A binder for this site on pyridoxamine 5'-phosphate oxidase from Actinomycetes faces a mixed surface, where aromatic rings and prolines lie among charged and polar side chains. Covering nonpolar groups releases water favorably, while covering polar ones has a cost unless they find new partners. The problem is to balance the two with a helical minibinder of 66 residues.

Target sequence: MSEPESHDEQVAKLVELTKDARTAFLTTRDEHGHLVGRPMARQDVDLDADLWFITERDSRKVAHIAADPKVGVTLGTSDSWVSLSGVASVVDDNEKLHELWNQFTDAWLPEGPDSPNAVLIHVRADQAEYWSPPVGGRVATLVSLIKSKVTGQRYDGGDNQVVTDL

Starting binder: AREEVRGFVFRSIYDFEGDLSRVLAALERLVARTGDPEIAAAAEEERREVRAYIEEHGSDLFAAFR

This is the structural model for those sequences.
């Protein structure tokens, strides 16, 4: 007889499954109502925290998020996949941009982190599903990533139960 | 290093909406600015491949879909 994993254990598993996934597939809703996606360089180091991406302010994905902030993020490794749903925002935080800037973003955005066209996308993941080996490799595990404040909170349906057999 | 640069090219293609001239310019900057000789070598290889593709097919990767 096995006990259900706690929420903290589920989040730790999610982080472990995705720690080496450097490319995330970000899905936004376009001006025609279609769900569209593209690969993005993941800038954060911790999935139980918010997700961060660097992009151009005048890009289509920024316009999509401004119009409809609901997004999906997909991450994958050799035999595991994670699907996140959450809320995105476009963030002007120059200190954070400098903190996250690296040689690839430097090559990609040549005007540097002080350019007005360099912005952050912040994604607060509300929930995640993951598929991983071994026995239940095709079994989805639903994980709530909604952070609570001291005062209460975001609430995704009242529990941290893993929904399998979807 | 080669995996990282291929990921960079892959992501750049979509961010630049298939404009391979912009991808090529980004690779040239990566070669010029990186302090990592393995990244520089991988970026040079990808730069040659992108340049060869442009020469044969043109710089708008998504032209057929416009």

All structures and changes in binding described here are computed, and none has been checked by experiment. Each variant is made from the best design so far and compared with it.

Is phenylalanine in place of Leu30, in the binder's second helix, affinity-enhancing, affinity-reducing or affinity-neutral? Strongly affinity-reducing, by prediction. Leucine rests against the target's Gln103, Phe104 and Ala107, whereas the variant cannot be placed reliably on the target. The rigid ring may be too bulky for this space.

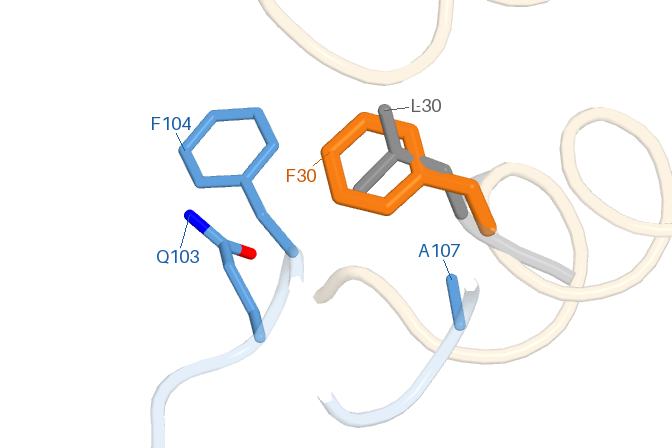
Phenylalanine (orange) in place of Leu30 (gray), with the target's Gln103, Phe104 and Ala107 in blue. Here and below, any dashes link polar atoms that lie close in one sampled model; the text counts only contacts that most of the models share.

Should tryptophan in place of Glu4, in the first helix, be avoided? Not necessarily; it is predicted to be neutral. Both side chains touch the target's Phe104. Tryptophan also reaches the target's Arg22, and binder Asp15 gains a hydrogen bond to target Trp108, but the additions bring no clear advantage, so Glu4 stays.

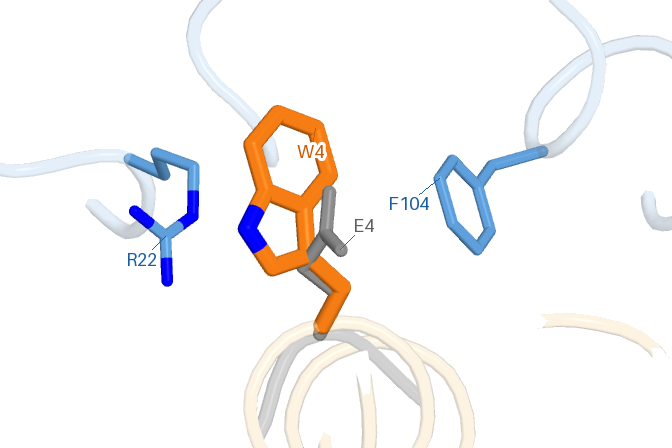
Tryptophan in place of Glu4, with the target's Arg22 and Phe104.

How do valine in place of Arg29 and tyrosine in place of Leu61 rate as a joint modification? Beneficial, the prediction says, and both are carried forward. In the second helix, valine gives up arginine's hydrogen bond to the backbone of target Ala107 but still lies against Ala107 and Pro110. Binder Arg33 now touches that proline and hydrogen-bonds to its backbone, while binder Asp15 comes near the target's Glu56. Loop position 61 makes no lasting target contact before or after, and this variant cannot show which replacement matters.

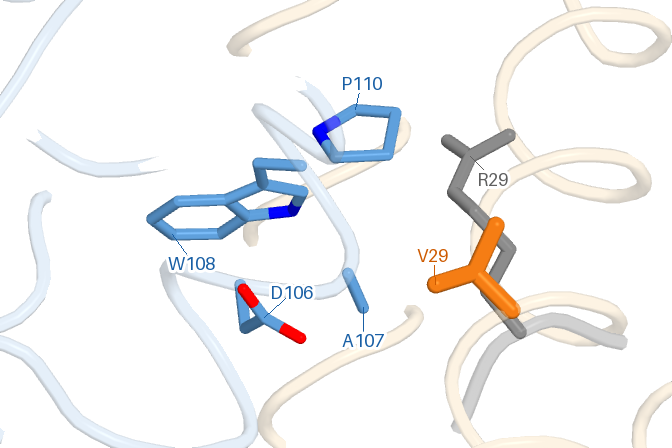
Valine in place of Arg29, with the target's Asp106, Ala107, Trp108 and Pro110.

Does asparagine in place of both Val29 and Leu30 enhance affinity, reduce it or leave it unchanged? It reduces predicted affinity sharply. The original pair covers the target's Gln103, Phe104, Ala107 and Pro110, and the variant has no dependable bound arrangement. Two amides probably suit this largely nonpolar patch poorly, though their effects cannot be separated.

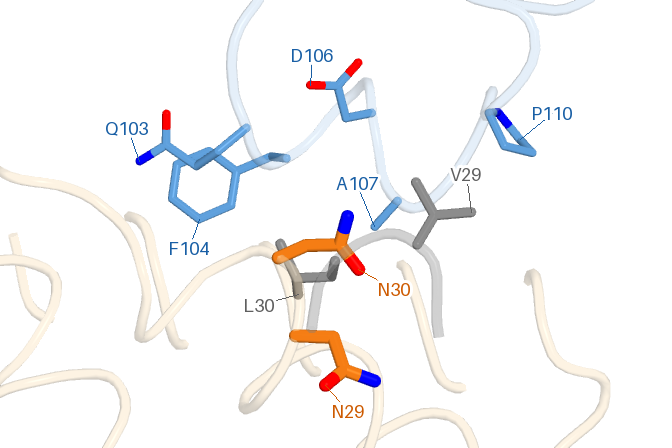
Asparagine in place of Val29 and Leu30, with the target's Gln103, Phe104, Asp106, Ala107 and Pro110.

Should phenylalanine in place of Asp15, in the first helix, be avoided? No, it boosts predicted binding and is kept. Aspartate forms a salt bridge with the target's Lys61 but sits near the like charge of Glu56. Phenylalanine instead lies against the target's Thr55, Glu56, Trp108 and Leu109. Binder Tyr14 and Glu17 also gain contacts with target Arg38 and Arg60 respectively, while binder Arg11 loses target Pro39 and Met40. Relieving repulsion and burying a ring plausibly outweigh the lost salt bridge.

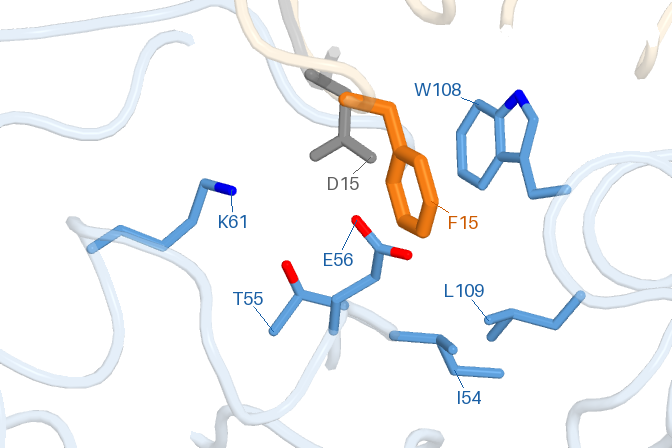
Phenylalanine in place of Asp15, with the target's Ile54, Thr55, Glu56, Lys61, Trp108 and Leu109.

How does lysine in place of Ala26, in the second helix, rate? Very harmful, by prediction. Alanine touches the target's Ala107, whereas lysine reaches Trp108 and hydrogen-bonds to its backbone. Meanwhile packing is lost between binder Ser12 and target Trp108, and between binder Val29 and target Pro110. The long, charged side chain seems to disturb a close fit.

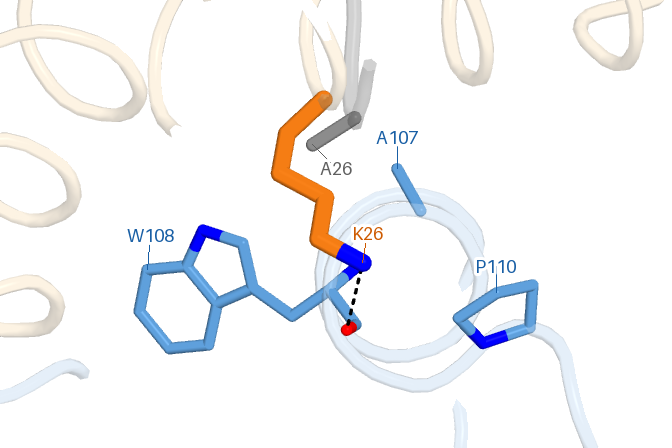
Lysine in place of Ala26, with the target's Ala107, Trp108 and Pro110.

Is isoleucine in place of Ser12, in the first helix, enhancing, reducing or neutral for affinity? Reducing, as computed. Serine both touches and hydrogen-bonds to the target's Trp108, while isoleucine can only touch it. Despite some new contacts elsewhere, binder Phe15 loses the target's Thr55 and Glu56. Serine's hydroxyl and its small size may both matter.

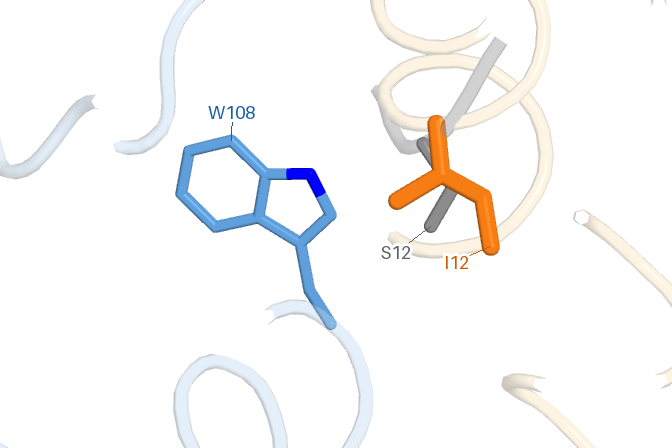
Isoleucine in place of Ser12, with the target's Trp108.

Should tyrosine in place of Phe10 be avoided? Yes, predicted binding drops. This first-helix phenylalanine rests on the target's Pro39, a common pairing of aromatic ring and proline, but tyrosine holds no persistent contact. Its hydroxyl may favor a position in water that draws the ring away.

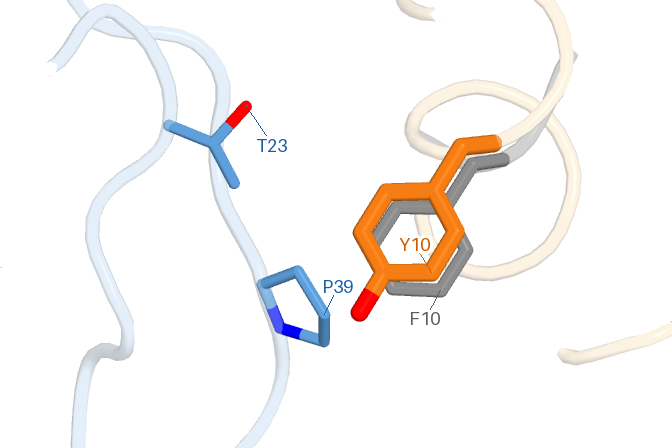
Tyrosine in place of Phe10, with the target's Thr23 and Pro39.

How does arginine in place of Val29, a return to the starting residue, rate? Neutral, by prediction, so valine stays. Both meet the target's Ala107 and Pro110, and arginine restores the hydrogen bond to the Ala107 backbone. This hints that binder Tyr61 contributed to the earlier joint gain, although the design has since changed at position 15.

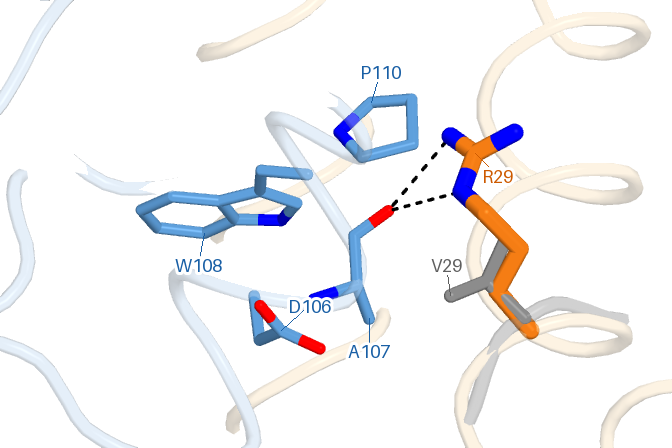
Arginine in place of Val29, with the target's Asp106, Ala107, Trp108 and Pro110.

Does glutamine in place of Ile39, in the third helix, raise, lower or preserve affinity? It lowers the expected affinity. Either residue only grazes the target's Gln103 and Phe104, so direct contacts do not explain the result. Binder Arg11 loses its hydrogen bond to target Thr23, and binder Ser12 its packing against target Trp108, perhaps because a polar residue here unsettles the binder's helices.

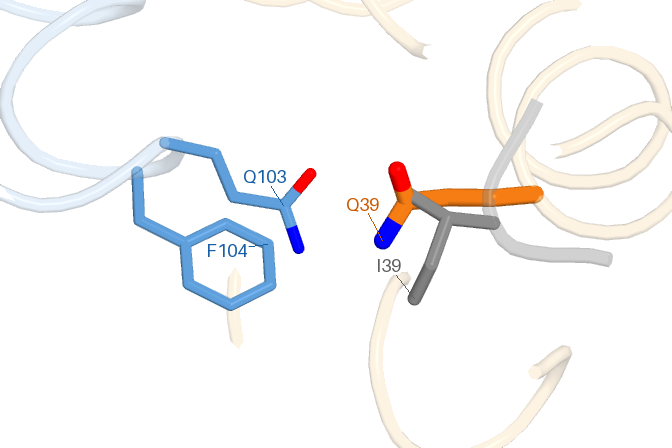
Glutamine in place of Ile39, with the target's Gln103 and Phe104.

Should threonine in place of Leu30 be avoided? Yes, modelled binding weakens. Leucine's contacts with the target's Gln103 and Phe104 give way to a glancing touch on Ala107. Other contacts shift too, with binder Glu4 leaving target Phe104 and binder Glu17 gaining a salt bridge to target Lys61. Taken with the phenylalanine variant, this suggests that the position needs leucine's shape as well as its nonpolar character.

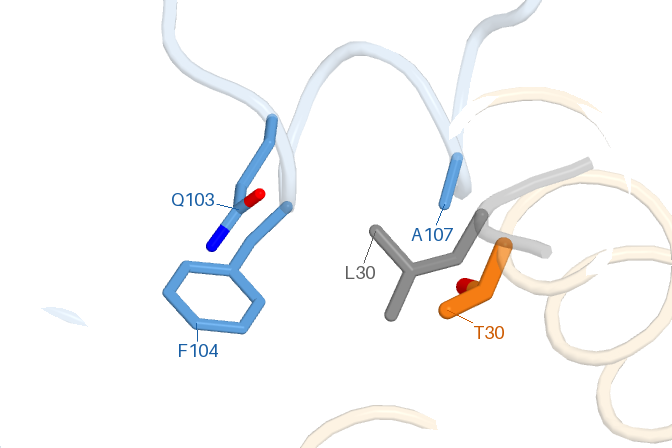
Threonine in place of Leu30, with the target's Gln103, Phe104 and Ala107.

How does valine in place of Phe8, in the first helix, rate? Harmful, the computation indicates. The ring spans the target's Phe104, Ala107 and Trp108, while valine reaches only Phe104. Both residues are hydrophobic, so lost reach is the likely cause.

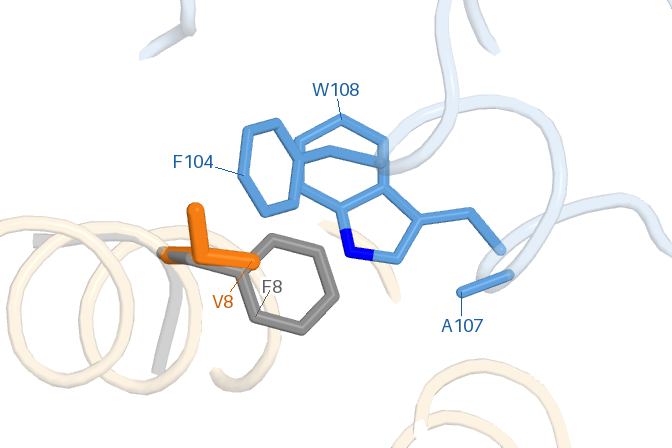
Valine in place of Phe8, with the target's Phe104, Ala107 and Trp108.

Are aspartate in place of Glu17 and lysine in place of the binder's Arg22 together enhancing, reducing or neutral? Neutral for predicted affinity, and neither is kept. At loop position 17, packing and a backbone hydrogen bond with the target's Arg60 become a salt bridge to it. In the second helix, position 22 loses its salt bridge to the target's Glu56. The effects may cancel, or each may be small.

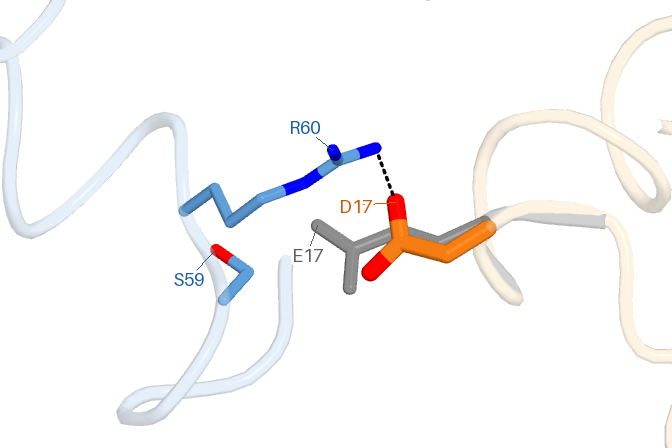
Aspartate in place of Glu17, with the target's Ser59 and Arg60.

Should tryptophan in place of Phe16, in the first helix, be avoided? Yes, binding is expected to fall. Either ring meets the target's Trp108, but with tryptophan the binder's Tyr14 loses target Arg38, its Phe15 loses target Leu109, and its Glu17 loses the hydrogen bond to target Arg60. The larger ring apparently displaces its neighbors.

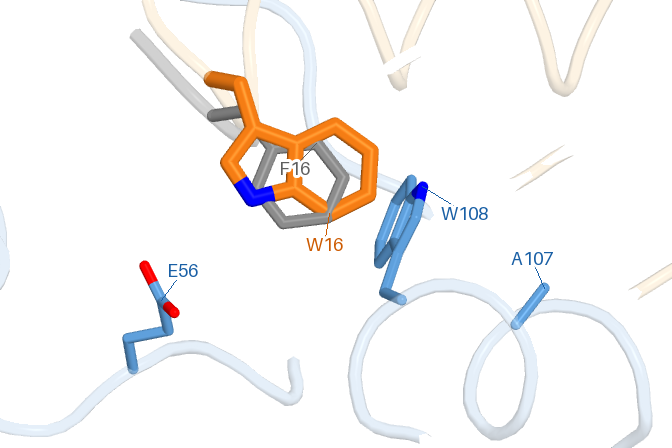
Tryptophan in place of Phe16, with the target's Glu56, Ala107 and Trp108.

How does asparagine in place of Arg11, in the first helix, rate? Neutral, as modelled, and it is not adopted. Asparagine retains the hydrogen bond to the target's Thr23 and the contacts with Ala41 and Trp108, although packing against Thr23 is lost. Arginine's charge and length therefore seem dispensable.

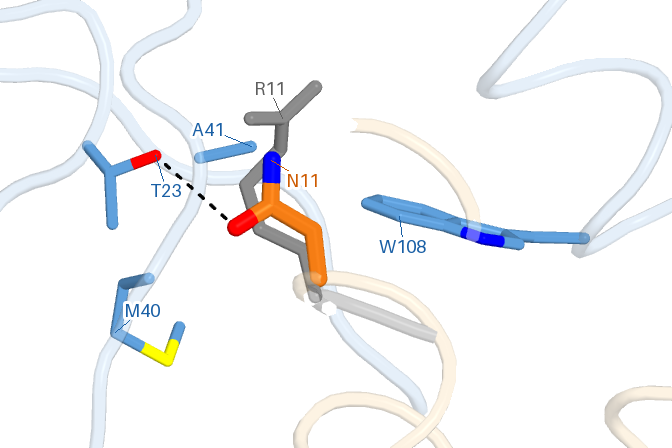
Asparagine in place of Arg11, with the target's Thr23, Met40, Ala41 and Trp108.

Is leucine in place of Arg11 affinity-enhancing, affinity-reducing or affinity-neutral? Affinity-enhancing, by prediction, and it joins the best design so far. Leucine gives up the hydrogen bond to the target's Thr23, keeps Ala41 and Trp108, and adds Pro39 and Met40. These surroundings are mostly nonpolar, so filling them is probably worth more than the bond that arginine and asparagine offer.

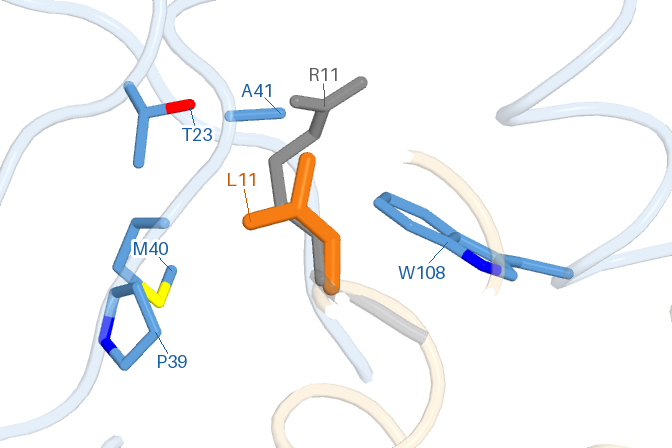
Leucine in place of Arg11, with the target's Thr23, Pro39, Met40, Ala41 and Trp108.

Should threonine in place of Glu4 be avoided? Not necessarily; computed binding is about the same, and Glu4 remains. Threonine touches the target's Phe104 just as glutamate and tryptophan do, which suggests that this contact depends little on size or charge.

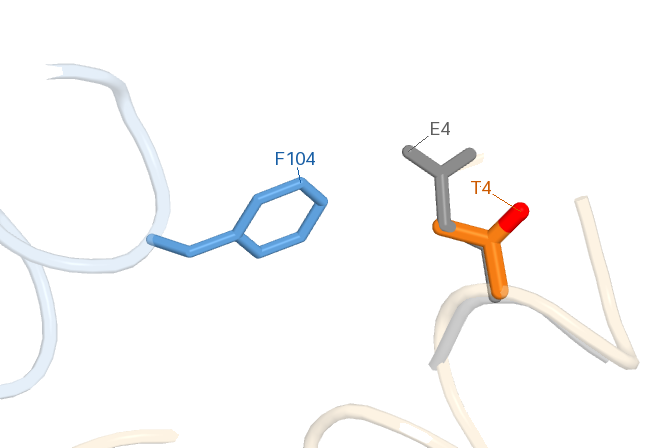
Threonine in place of Glu4, with the target's Phe104.

How does tyrosine in place of Ile39 rate? Neutral, by prediction, so isoleucine stays. Tyrosine settles against the target's Gln103, which isoleucine merely brushes, without evident benefit. Unlike glutamine, it may preserve the nonpolar bulk that the binder needs here.

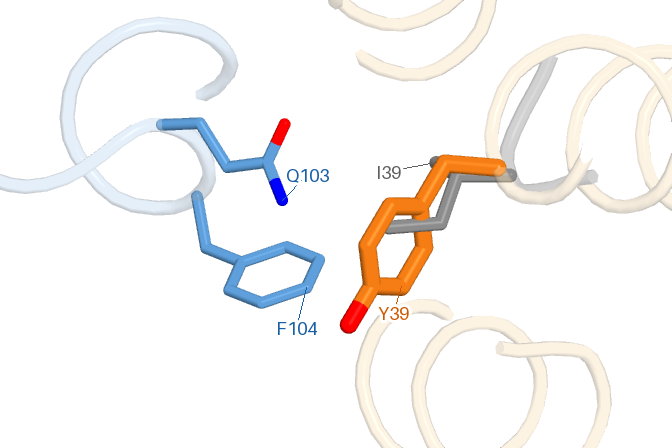
Tyrosine in place of Ile39, with the target's Gln103 and Phe104.

Does tyrosine in place of Glu17 enhance affinity, reduce it or leave it unchanged? Predicted affinity is about unchanged, and Glu17 is retained. Tyrosine keeps the contacts with the target's Ser59 and Arg60 and adds hydrogen bonds to Lys61. Such bonds from a loop compete with water, which may explain why they add so little.

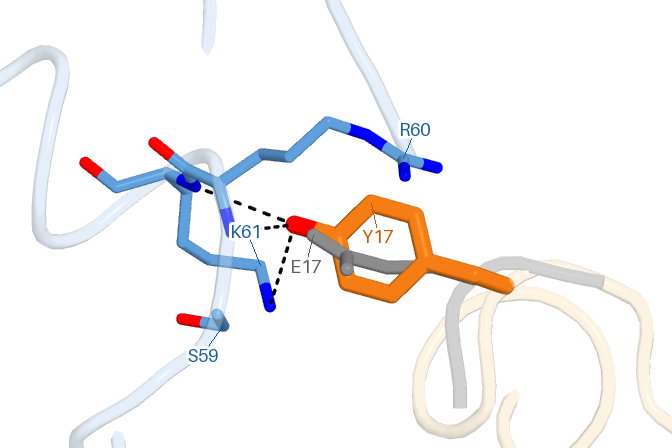
Tyrosine in place of Glu17, with the target's Ser59, Arg60 and Lys61.

The best design overall has leucine in place of Arg11, phenylalanine in place of Asp15, valine in place of Arg29 and tyrosine in place of Leu61. It is predicted to bind far better than the starting design, and its interface is modelled with confidence.

Final binder: AREEVRGFVFLSIYFFEGDLSRVLAALEVLVARTGDPEIAAAAEEERREVRAYIEEHGSDYFAAFR

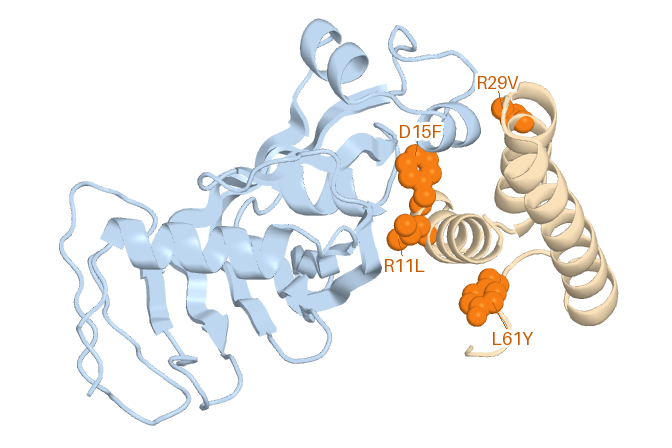
The final complex, with the target pale blue, the binder pale orange and the side chains that differ from the start as orange spheres.

The predictions favor a binder that fits nonpolar side chains closely around the target's Trp108, Phe104 and Pro39. On the first helix, that means phenylalanine at positions 8, 10, 15 and 16 and leucine at 11, with a small serine at 12 hydrogen-bonding to the target's tryptophan. On the second helix, they favor a small residue at 26 and leucine at 30, and on the third, nonpolar bulk at 39. Binder positions 4, 17 and 29 appear more tolerant. The binder's Arg33 and Thr34 supply polar contacts to the target's Asp106 and Gln103, though no variant tests their worth.

The predictions argue against enlarging the binder's side chains at 10, 12, 16, 26 or 30, shrinking those at 8 or 30, putting a polar amide at 39, or leaving an acid at 15 beside the target's Glu56. On this surface, they reward a well-fitted nonpolar side chain more reliably than an added hydrogen bond or salt bridge.